# Nanobody mutants against a DUF4031 domain-containing protein

The target is a DUF4031 domain-containing protein from unclassified Gemmatimonadota.

Target sequence: MRFALNGGVWLHRHKIDDEPMVHLVSSDKEKLLALGRTLGFQARWLQYKPLKDPDTGIRVPAWHWDVLGEKLRLLEPT

Starting nanobody, numbered sequentially rather than by an antibody scheme: DVQLVESGGGLVQPGGSLRLSCAASESISSLIQMAWYRQGPGEQRELVAVILGPSFTDYADSVKGRFTISRDNAKNMVYLLMSNLRPEDTAVYYCNRDEAEPWGQGTQVTVSS

This is the structural model for those sequences.
């Protein structure tokens, strides 16, 4: 998560009702938009959610993509 | 449970290169995210490189342009190619997938003249 606070793209795994889901998270909006374009995401799907710095407690602007269902295959390594 | 073993560290002079390896005990083809971390003397462990999926990579600003992360799923390997090494790159380097315990022993990189 600290990587995302500093403008890196970080994958965070979730489950919603036992369905796998990932967030691609960063404080660098433009980097996420660029990644989203290569994956075929529409810019309007990008979600805003500040991240809390665990050392200071300060919230930093951040964004994420919600990736679930068939779109998870776009992230598979092979 | 994926066991990860780091290797390839050593002593190099400033400006030198090293290639670190991370061997996995089982297939990494289903692991979307793999990453390299480092911990210098008296410092917190920090992420230096991440690979997401087949080809998306990202780096900490301190190593951008000098380090390259890659993966070979057929060999269950993740690599970190380090170039133009500096004394501040001296650290124990670890690989991990999600900052999950347990961490491996790591591999020591020492950059000194």
């Amino acid at each position: 998560m600290r990587f995302a606070l500093n403008g890196g793209v970080w994958l965070h795994r979730h489950k919603i009702d036992d369905e796998p889901m990932v967030h691609l998270v960063s404080s660098d909006k433009e980097k996420l938009l660029a990644l989203g374009r290569t994956l075929g995401f529409q810019a309007r799907w990008l979600q805003y959610k500040p991240l809390k710095d665990p050392d200071t407690g300060i919230r930093v602007p951040a964004w994420h993509w919600d990736v679930l269902g068939e779109k998870l295959r776009l992230l598979e390594p092979t | 449970d994926v066991q990860l073993v780091e290797s390839g560290g050593g002593l190099v002079q400033p400006g030198g290169s090293l290639r670190l390896s991370c061997a996995a005990s089982e297939s990494i083809s289903s692991l979307i995210q793999m990453a390299w971390y480092r911990q210098g003397p008296g410092e917190q462990r920090e992420l230096v490189a991440v690979i997401l999926g087949p080809s998306f990579t990202d780096y900490a600003d301190s190593v951008k342009g000098r380090f390259t992360i890659s993966r070979d799923n057929a060999k269950n390997m993740v690599y970190l190619l380090m170039s133009n090494l500096r004394p501040e790159d001296t650290a124990v380097y670890y690989c991990n997938r999600d900052e999950a315990e347990p961490w491996g022993q790591g591999t020591q990189v020492t950059v000194s003249s």

Every structure and binding outcome here is predicted, not measured.

## p.Val50Leu

For this binder, p.Val50Leu is predicted to help binding. In CDR2, Val50 rests against target Phe3. Leucine keeps that contact and also reaches target Trp10, so its extra carbon probably fills space between the two aromatic rings. This mutant becomes the parent, the best design so far and the base for the next change.

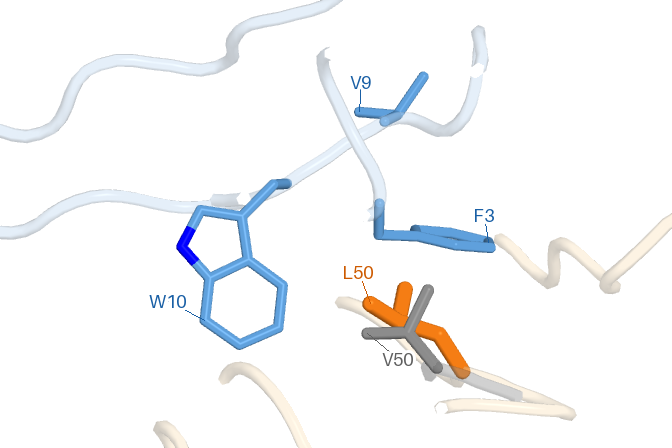
Binder p.Val50Leu near target Phe3, Val9 and Trp10, with the old side chain gray, the new one orange and target residues blue. Each close-up shows one of several predicted models, with close polar atoms joined by dashes; the discussion ignores those that don't recur across predictions.

## p.Leu31Trp/p.Asp58Asn

Judged against the parent, p.Leu31Trp/p.Asp58Asn has a far looser predicted hold on the target. CDR1 position 31 only grazes target Pro77, as either leucine or tryptophan.

In CDR2, Asp58 lies against target Phe3 and Lys31, forms a salt bridge with that lysine and hydrogen-bonds to the backbone of target Val9. Asparagine keeps Phe3 and the hydrogen bond and leans on target Gly8 and Val9, but loses Lys31. Removing the charge is the likelier cause, although the tryptophan may contribute. Neither change is kept.

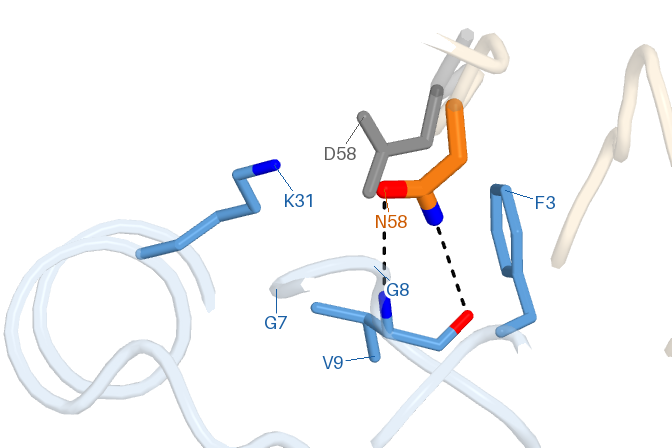
Binder p.Asp58Asn beside target Phe3, Gly7, Gly8, Val9 and Lys31.

## p.Leu31Ala

Variant p.Leu31Ala is predicted to be affinity-lowering. Alanine brushes target Pro77 just as leucine does, so the direct contacts don't explain the drop. Elsewhere, binder Gln33, Leu47 and Leu50 all lose their packing against target Trp10. Perhaps the larger side chain supports CDR1 and helps seat the binder. Leu31 stays.

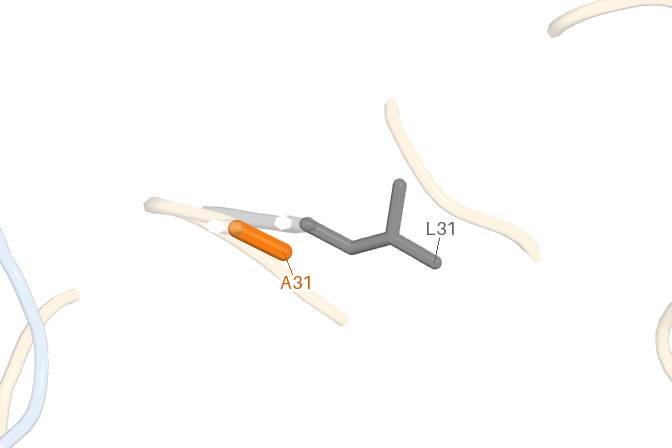
Binder p.Leu31Ala, with no target residue near enough to be drawn.

## p.Asp58Gly/p.Asp98Glu

For this binder, p.Asp58Gly/p.Asp98Glu is predicted to hinder binding severely. The mutant has no reliable docked position, so its new contacts can't be read.

In the parent, both aspartates form salt bridges: Asp58 with target Lys31, and Asp98 in CDR3 with target Arg13. Glycine removes the first side chain entirely, while glutamate keeps the second charge but extends it by a carbon. The glycine looks more disruptive, but the two effects can't be separated. The parent stands.

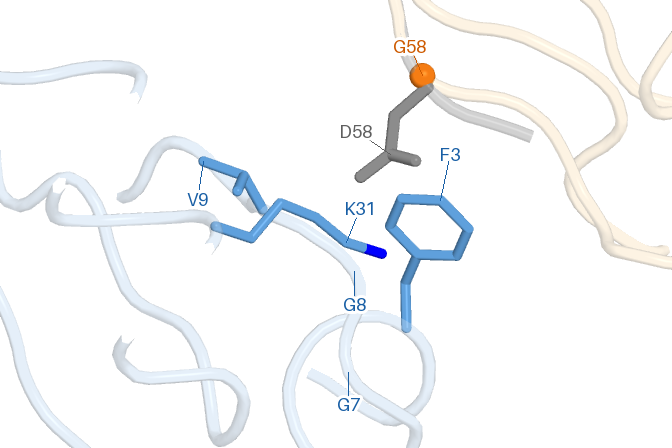
Binder p.Asp58Gly near target Phe3, Gly7, Gly8, Val9 and Lys31.

## p.Leu31Met

Judged against the parent, the modelled hold of p.Leu31Met is neither appreciably firmer nor looser. Methionine, like leucine, only skims target Pro77. Together with the alanine result, this suggests that some bulk is useful at this CDR1 position while its exact shape matters less. Leucine is retained.

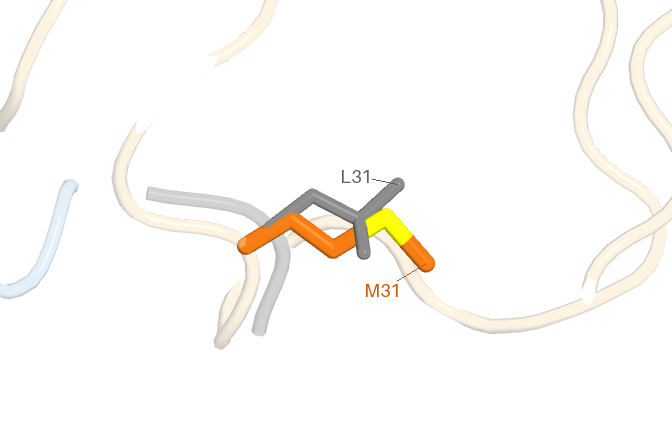
Binder p.Leu31Met, where no target residue lies close enough to appear.

## p.Ile32Arg

Variant p.Ile32Arg comes out as affinity-enhancing in the prediction. Ile32 in CDR1 touches target Leu11 and Leu75. Arginine keeps both, adds target Leu72 and forms a salt bridge with target Glu76. Framework Asn73 of the binder also comes against target Pro77.

Arginine probably suits this spot because its hydrocarbon stem can lie along the leucines while its charged tip reaches the acid beyond them. This is the new parent.

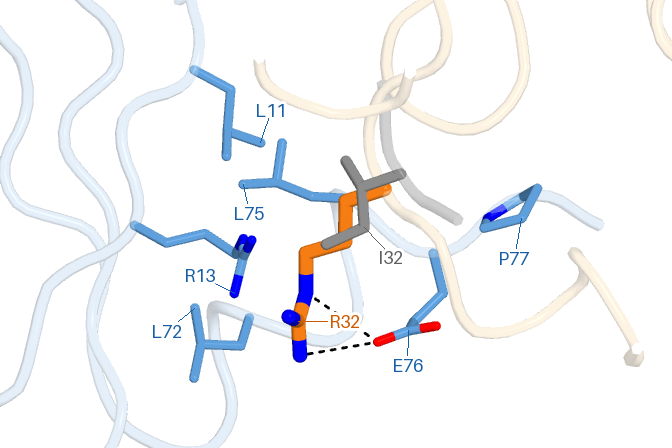
Binder p.Ile32Arg among target Leu11, Arg13, Leu72, Leu75, Glu76 and Pro77.

## p.Leu31His/p.Leu52Ile

For this binder, p.Leu31His/p.Leu52Ile is expected to help binding. His31 remains at the fringe, hardly meeting target Pro77. In CDR2, the parent's Leu52 contacts target Leu11 and Leu24, and isoleucine adds target Val9. Branching closer to the backbone may fit this hydrophobic patch better.

Binder Arg32 gives up target Leu11 but gains a hydrogen bond to the backbone of target Leu72, and binder Arg97 settles against target Arg13. Neither change is tested alone, so the credit can't be divided. Both are carried forward.

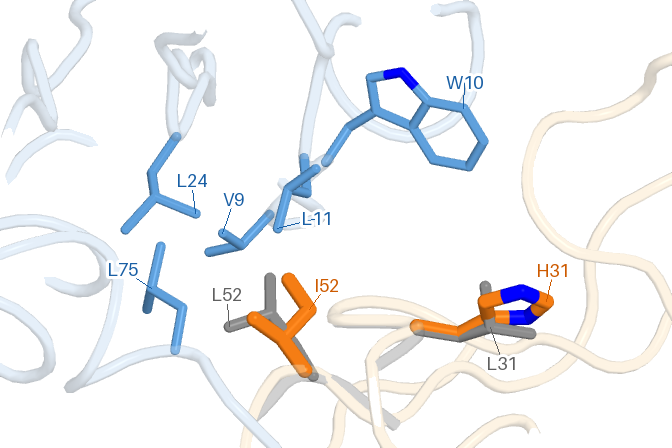
Binder p.Leu52Ile and p.Leu31His, shown with target Val9, Trp10, Leu11, Leu24 and Leu75.

## p.Phe56Leu/p.Glu99Phe

Judged against the parent, p.Phe56Leu/p.Glu99Phe has a much looser computed grip, and no dependable binding mode emerges. The parent's Phe56 in CDR2 covers target Val9 and Leu35, while Glu99 in CDR3 lies against target Trp10.

Leucine is still hydrophobic but lacks the broad, flat ring, and phenylalanine at position 99 replaces a flexible acid with rigid bulk. Either could spoil the fit, and both are dropped.

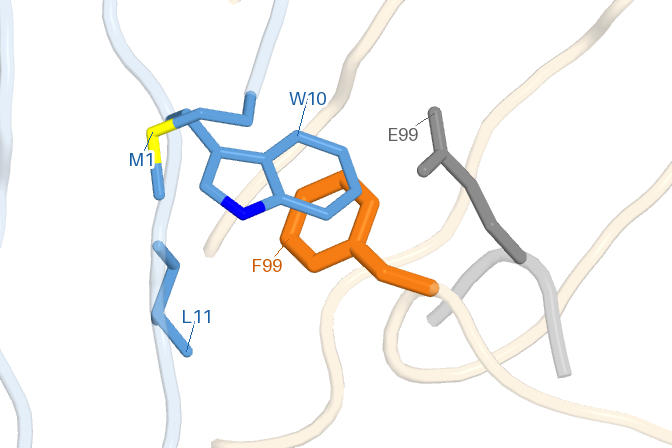
Binder p.Glu99Phe near target Met1, Trp10 and Leu11, with the mutant laid onto the parent's pose.

## p.Phe56Arg

Variant p.Phe56Arg is predicted to be strongly affinity-lowering. The model can't place it with confidence, and here a single change is responsible. Phenylalanine offers target Val9 and Leu35 a nonpolar face, whereas arginine would bring a charge that is costly to bury there. Unlike binder position 32, this site has no evident acidic partner to offset that cost. Phe56 stays.

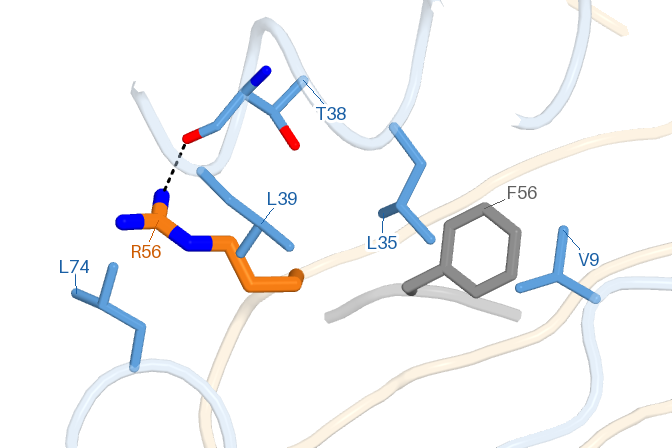
Binder p.Phe56Arg near target Val9, Leu35, Thr38, Leu39 and Leu74.

## p.Asp58Tyr

For this binder, p.Asp58Tyr is predicted to hinder binding badly, leaving no trustworthy docked structure. Tyrosine can't replace the salt bridge to target Lys31, and its ring is probably too large for the spot where aspartate meets target Phe3 and the Val9 backbone.

This change stands alone, so it shows that position 58 matters in its own right. It also fits the asparagine and glycine mutants, which both lack the charge. Asp58 is kept.

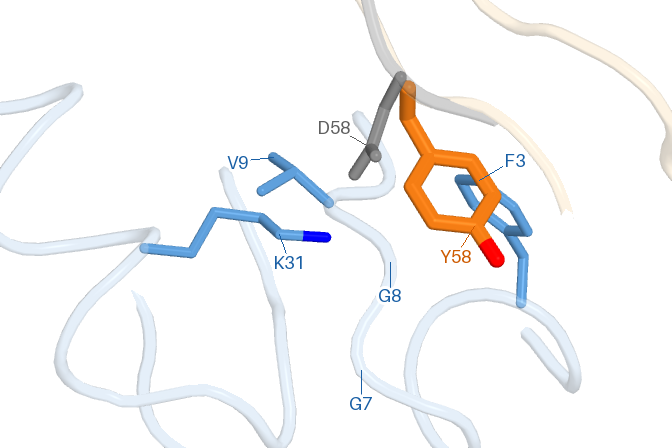
Binder p.Asp58Tyr laid onto the parent's pose, beside target Phe3, Gly7, Gly8, Val9 and Lys31.

## p.Phe56Val/p.Asp98Phe

Judged against the parent, the predicted hold of p.Phe56Val/p.Asp98Phe is far looser. No convincing complex is found. Valine is probably too short to span target Val9 and Leu35 as Phe56 does, and phenylalanine at position 98 can't form a salt bridge with target Arg13. With two separate parts of the interface altered, the blame remains shared. The parent is unchanged.

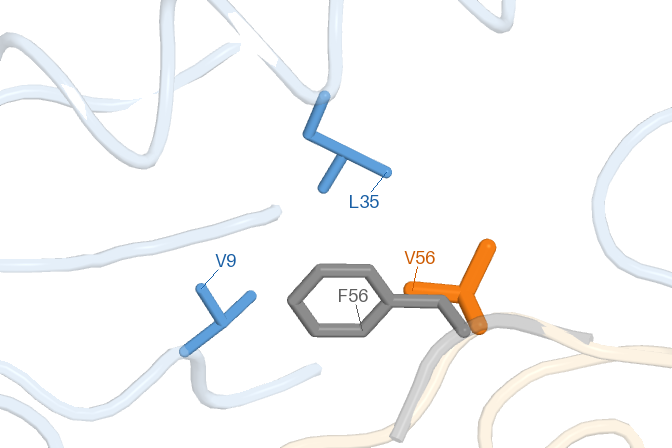
Binder p.Phe56Val beside target Val9 and Leu35.

## p.Phe56His/p.Asp98Pro

Variant p.Phe56His/p.Asp98Pro is computed to be sharply affinity-lowering. His56 still reaches target Val9 and Leu35, and touches target Lys31 too, but its ring is smaller and more polar than phenylalanine's. Pro98 trades the salt bridge with target Arg13 for contact with target Trp10, which binder Gln33 loses.

Touching the same residues is no guarantee of an equally good interaction. The polar ring, the missing charge or proline's constraint on CDR3 could each be at fault. Neither change is adopted.

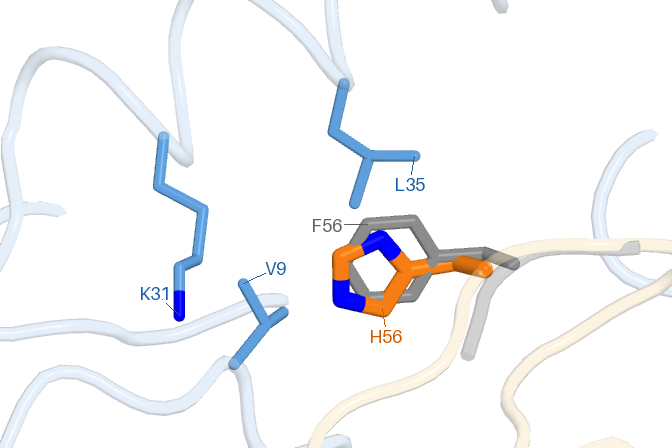
Binder p.Phe56His with target Val9, Lys31 and Leu35.

## p.Leu50Asn/p.Gly53Leu

For this binder, p.Leu50Asn/p.Gly53Leu is predicted to help binding. Both changes are in CDR2. Asn50 keeps target Phe3 and gives up Trp10, gaining a hydrogen bond to the backbone of target Val9. Gly53 only skirts target Leu75, Glu76 and Pro77, whereas leucine makes real contact with the latter two.

Binder Arg32 regains target Leu11 and hydrogen-bonds to the backbone of target Leu75, and binder Pro54 meets target Thr78. Framework Arg71 and Asn73 let go of target Pro77. The new backbone bonds and better coverage of the target's C-terminal tail plausibly outweigh the losses, though neither change can claim the gain alone. The pair becomes the parent.

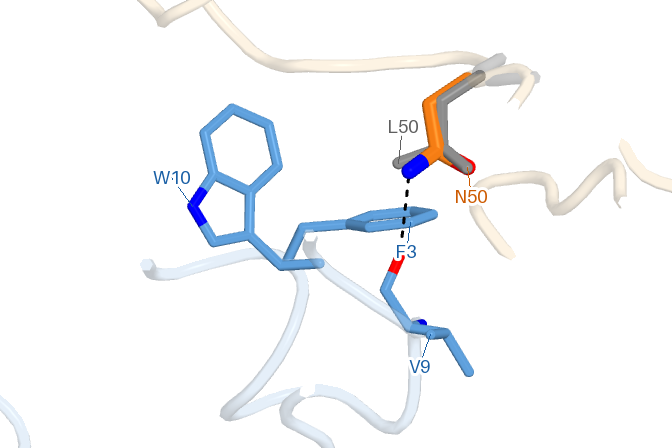
Binder p.Leu50Asn near target Phe3, Val9 and Trp10.

## p.Asn50Phe/p.Glu99Asp

Judged against the parent, p.Asn50Phe/p.Glu99Asp is predicted to hold on far more loosely, with no reliable placement on the target. Phenylalanine can't make asparagine's hydrogen bond to target Val9. Since leucine does well without that bond, crowding beside target Phe3 is the more plausible problem. Shortening Glu99 may also weaken its contact with target Trp10. Both changes are discarded.

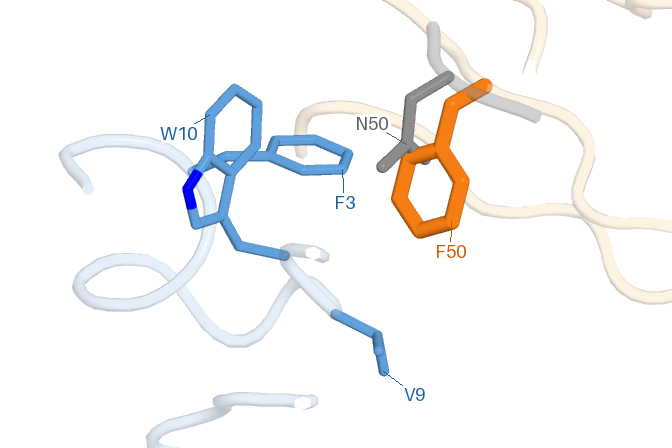
Binder p.Asn50Phe beside target Phe3, Val9 and Trp10.

## p.Gln33Phe/p.Leu53Tyr

Variant p.Gln33Phe/p.Leu53Tyr is expected to be strongly affinity-lowering. Gln33 in CDR1 lies against target Trp10 and Leu11 and hydrogen-bonds to the Leu11 backbone. Phenylalanine keeps only the nonpolar contact with Leu11. Tyr53 finds no stable partner, where leucine has target Glu76 and Pro77.

The binder shifts, and its Arg32 comes away from target Leu11, Leu72 and Leu75. New contacts from binder Ile52, Asp58 and Asp98 to target Leu35, Gly8 and Arg13, respectively, don't compensate. Either ring could be forcing the move, and the parent stands.

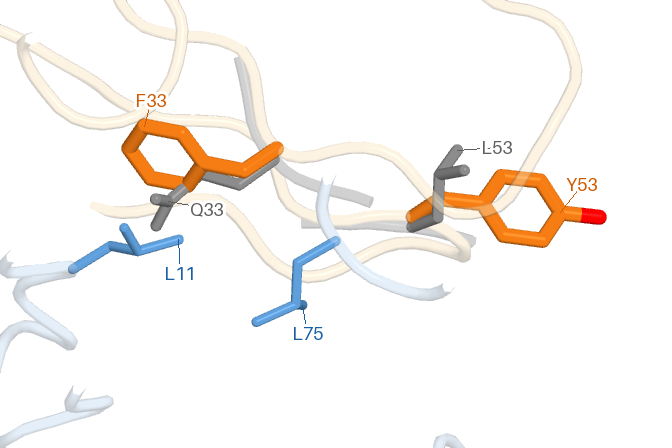
Binder p.Gln33Phe and p.Leu53Tyr near target Leu11 and Leu75, with the parent laid onto the mutant's pose.

## p.Asn50Glu

For this binder, p.Asn50Glu is predicted to hinder binding greatly. No credible docked arrangement remains. Asparagine's amide can donate a hydrogen bond to the backbone of target Val9, which a charged carboxylate can't do. Glutamate would also bury a charge beside target Phe3. That probably matters more, because valine and leucine are both tolerated without the bond. Asn50 stays.

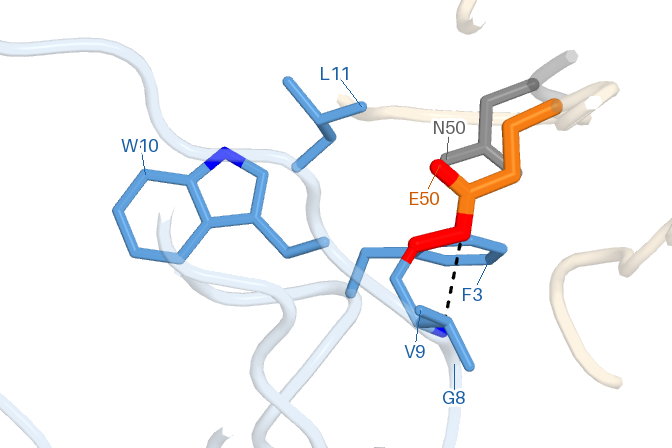
Binder p.Asn50Glu near target Phe3, Gly8, Val9, Trp10 and Leu11.

## p.Asn50Arg/p.Leu53Asn

Judged against the parent, the modelled hold of p.Asn50Arg/p.Leu53Asn is much looser, and its position on the target is unresolved. Arginine would push a long, charged side chain into the space by target Phe3 and Val9, while Asn53 would offer target Pro77 less nonpolar surface than leucine does. The effects aren't separable, but the result fits a preference for compact, uncharged residues at position 50. Neither change is kept.

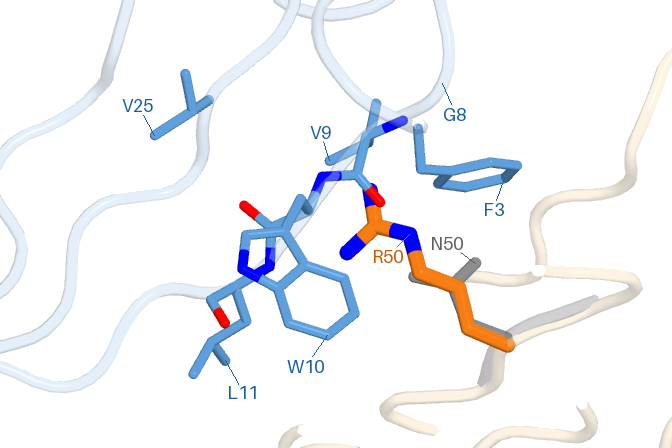
Binder p.Asn50Arg laid onto the parent's pose, near target Phe3, Gly8, Val9, Trp10, Leu11 and Val25.

## The resulting design

The best design is p.Leu31His/p.Ile32Arg/p.Val50Asn/p.Leu52Ile/p.Gly53Leu. It is predicted to bind far better than the starting nanobody, with a confidently modelled interface.

Final sequence: DVQLVESGGGLVQPGGSLRLSCAASESISSHRQMAWYRQGPGEQRELVANIILPSFTDYADSVKGRFTISRDNAKNMVYLLMSNLRPEDTAVYYCNRDEAEPWGQGTQVTVSS

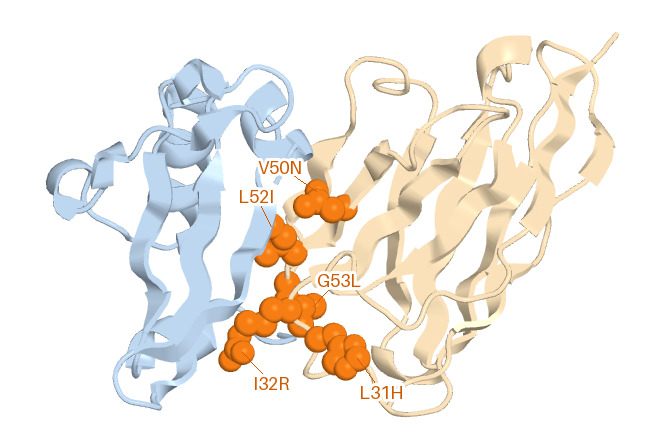
The final complex, with the target pale blue, the binder pale orange and side chains that differ from the start as orange spheres.

## What this target wants from a binder

The predictions favor covering target Phe3 and the Val9–Leu11 stretch with close nonpolar packing and backbone hydrogen bonds. On the binder, that means Gln33 bonding to target Leu11, framework Leu47 against Phe3 and Trp10, and a compact, uncharged residue at 50, either leucine or, alongside Leu53, asparagine. They also favor an aliphatic side chain at 52 and phenylalanine at 56, over target Val9 and Leu35.

Around that core, the preferred charges complement the target: Asp58 for target Lys31, Arg32 for target Glu76 and its neighboring leucines, and Asp98 for target Arg13. Leu53 covers the target's tail, and binder position 31 seems to need some bulk despite scant direct contact. Gln33, Asp98 and Glu99 are only ever changed in pairs with other residues, so the case for keeping them is less certain.

The predictions argue against charge at binder position 50, arginine at 56, replacing Asp58 and shrinking position 31 to alanine. More tentatively, they disfavor smaller residues at 56 and aromatic rings at 33, 50 and 53.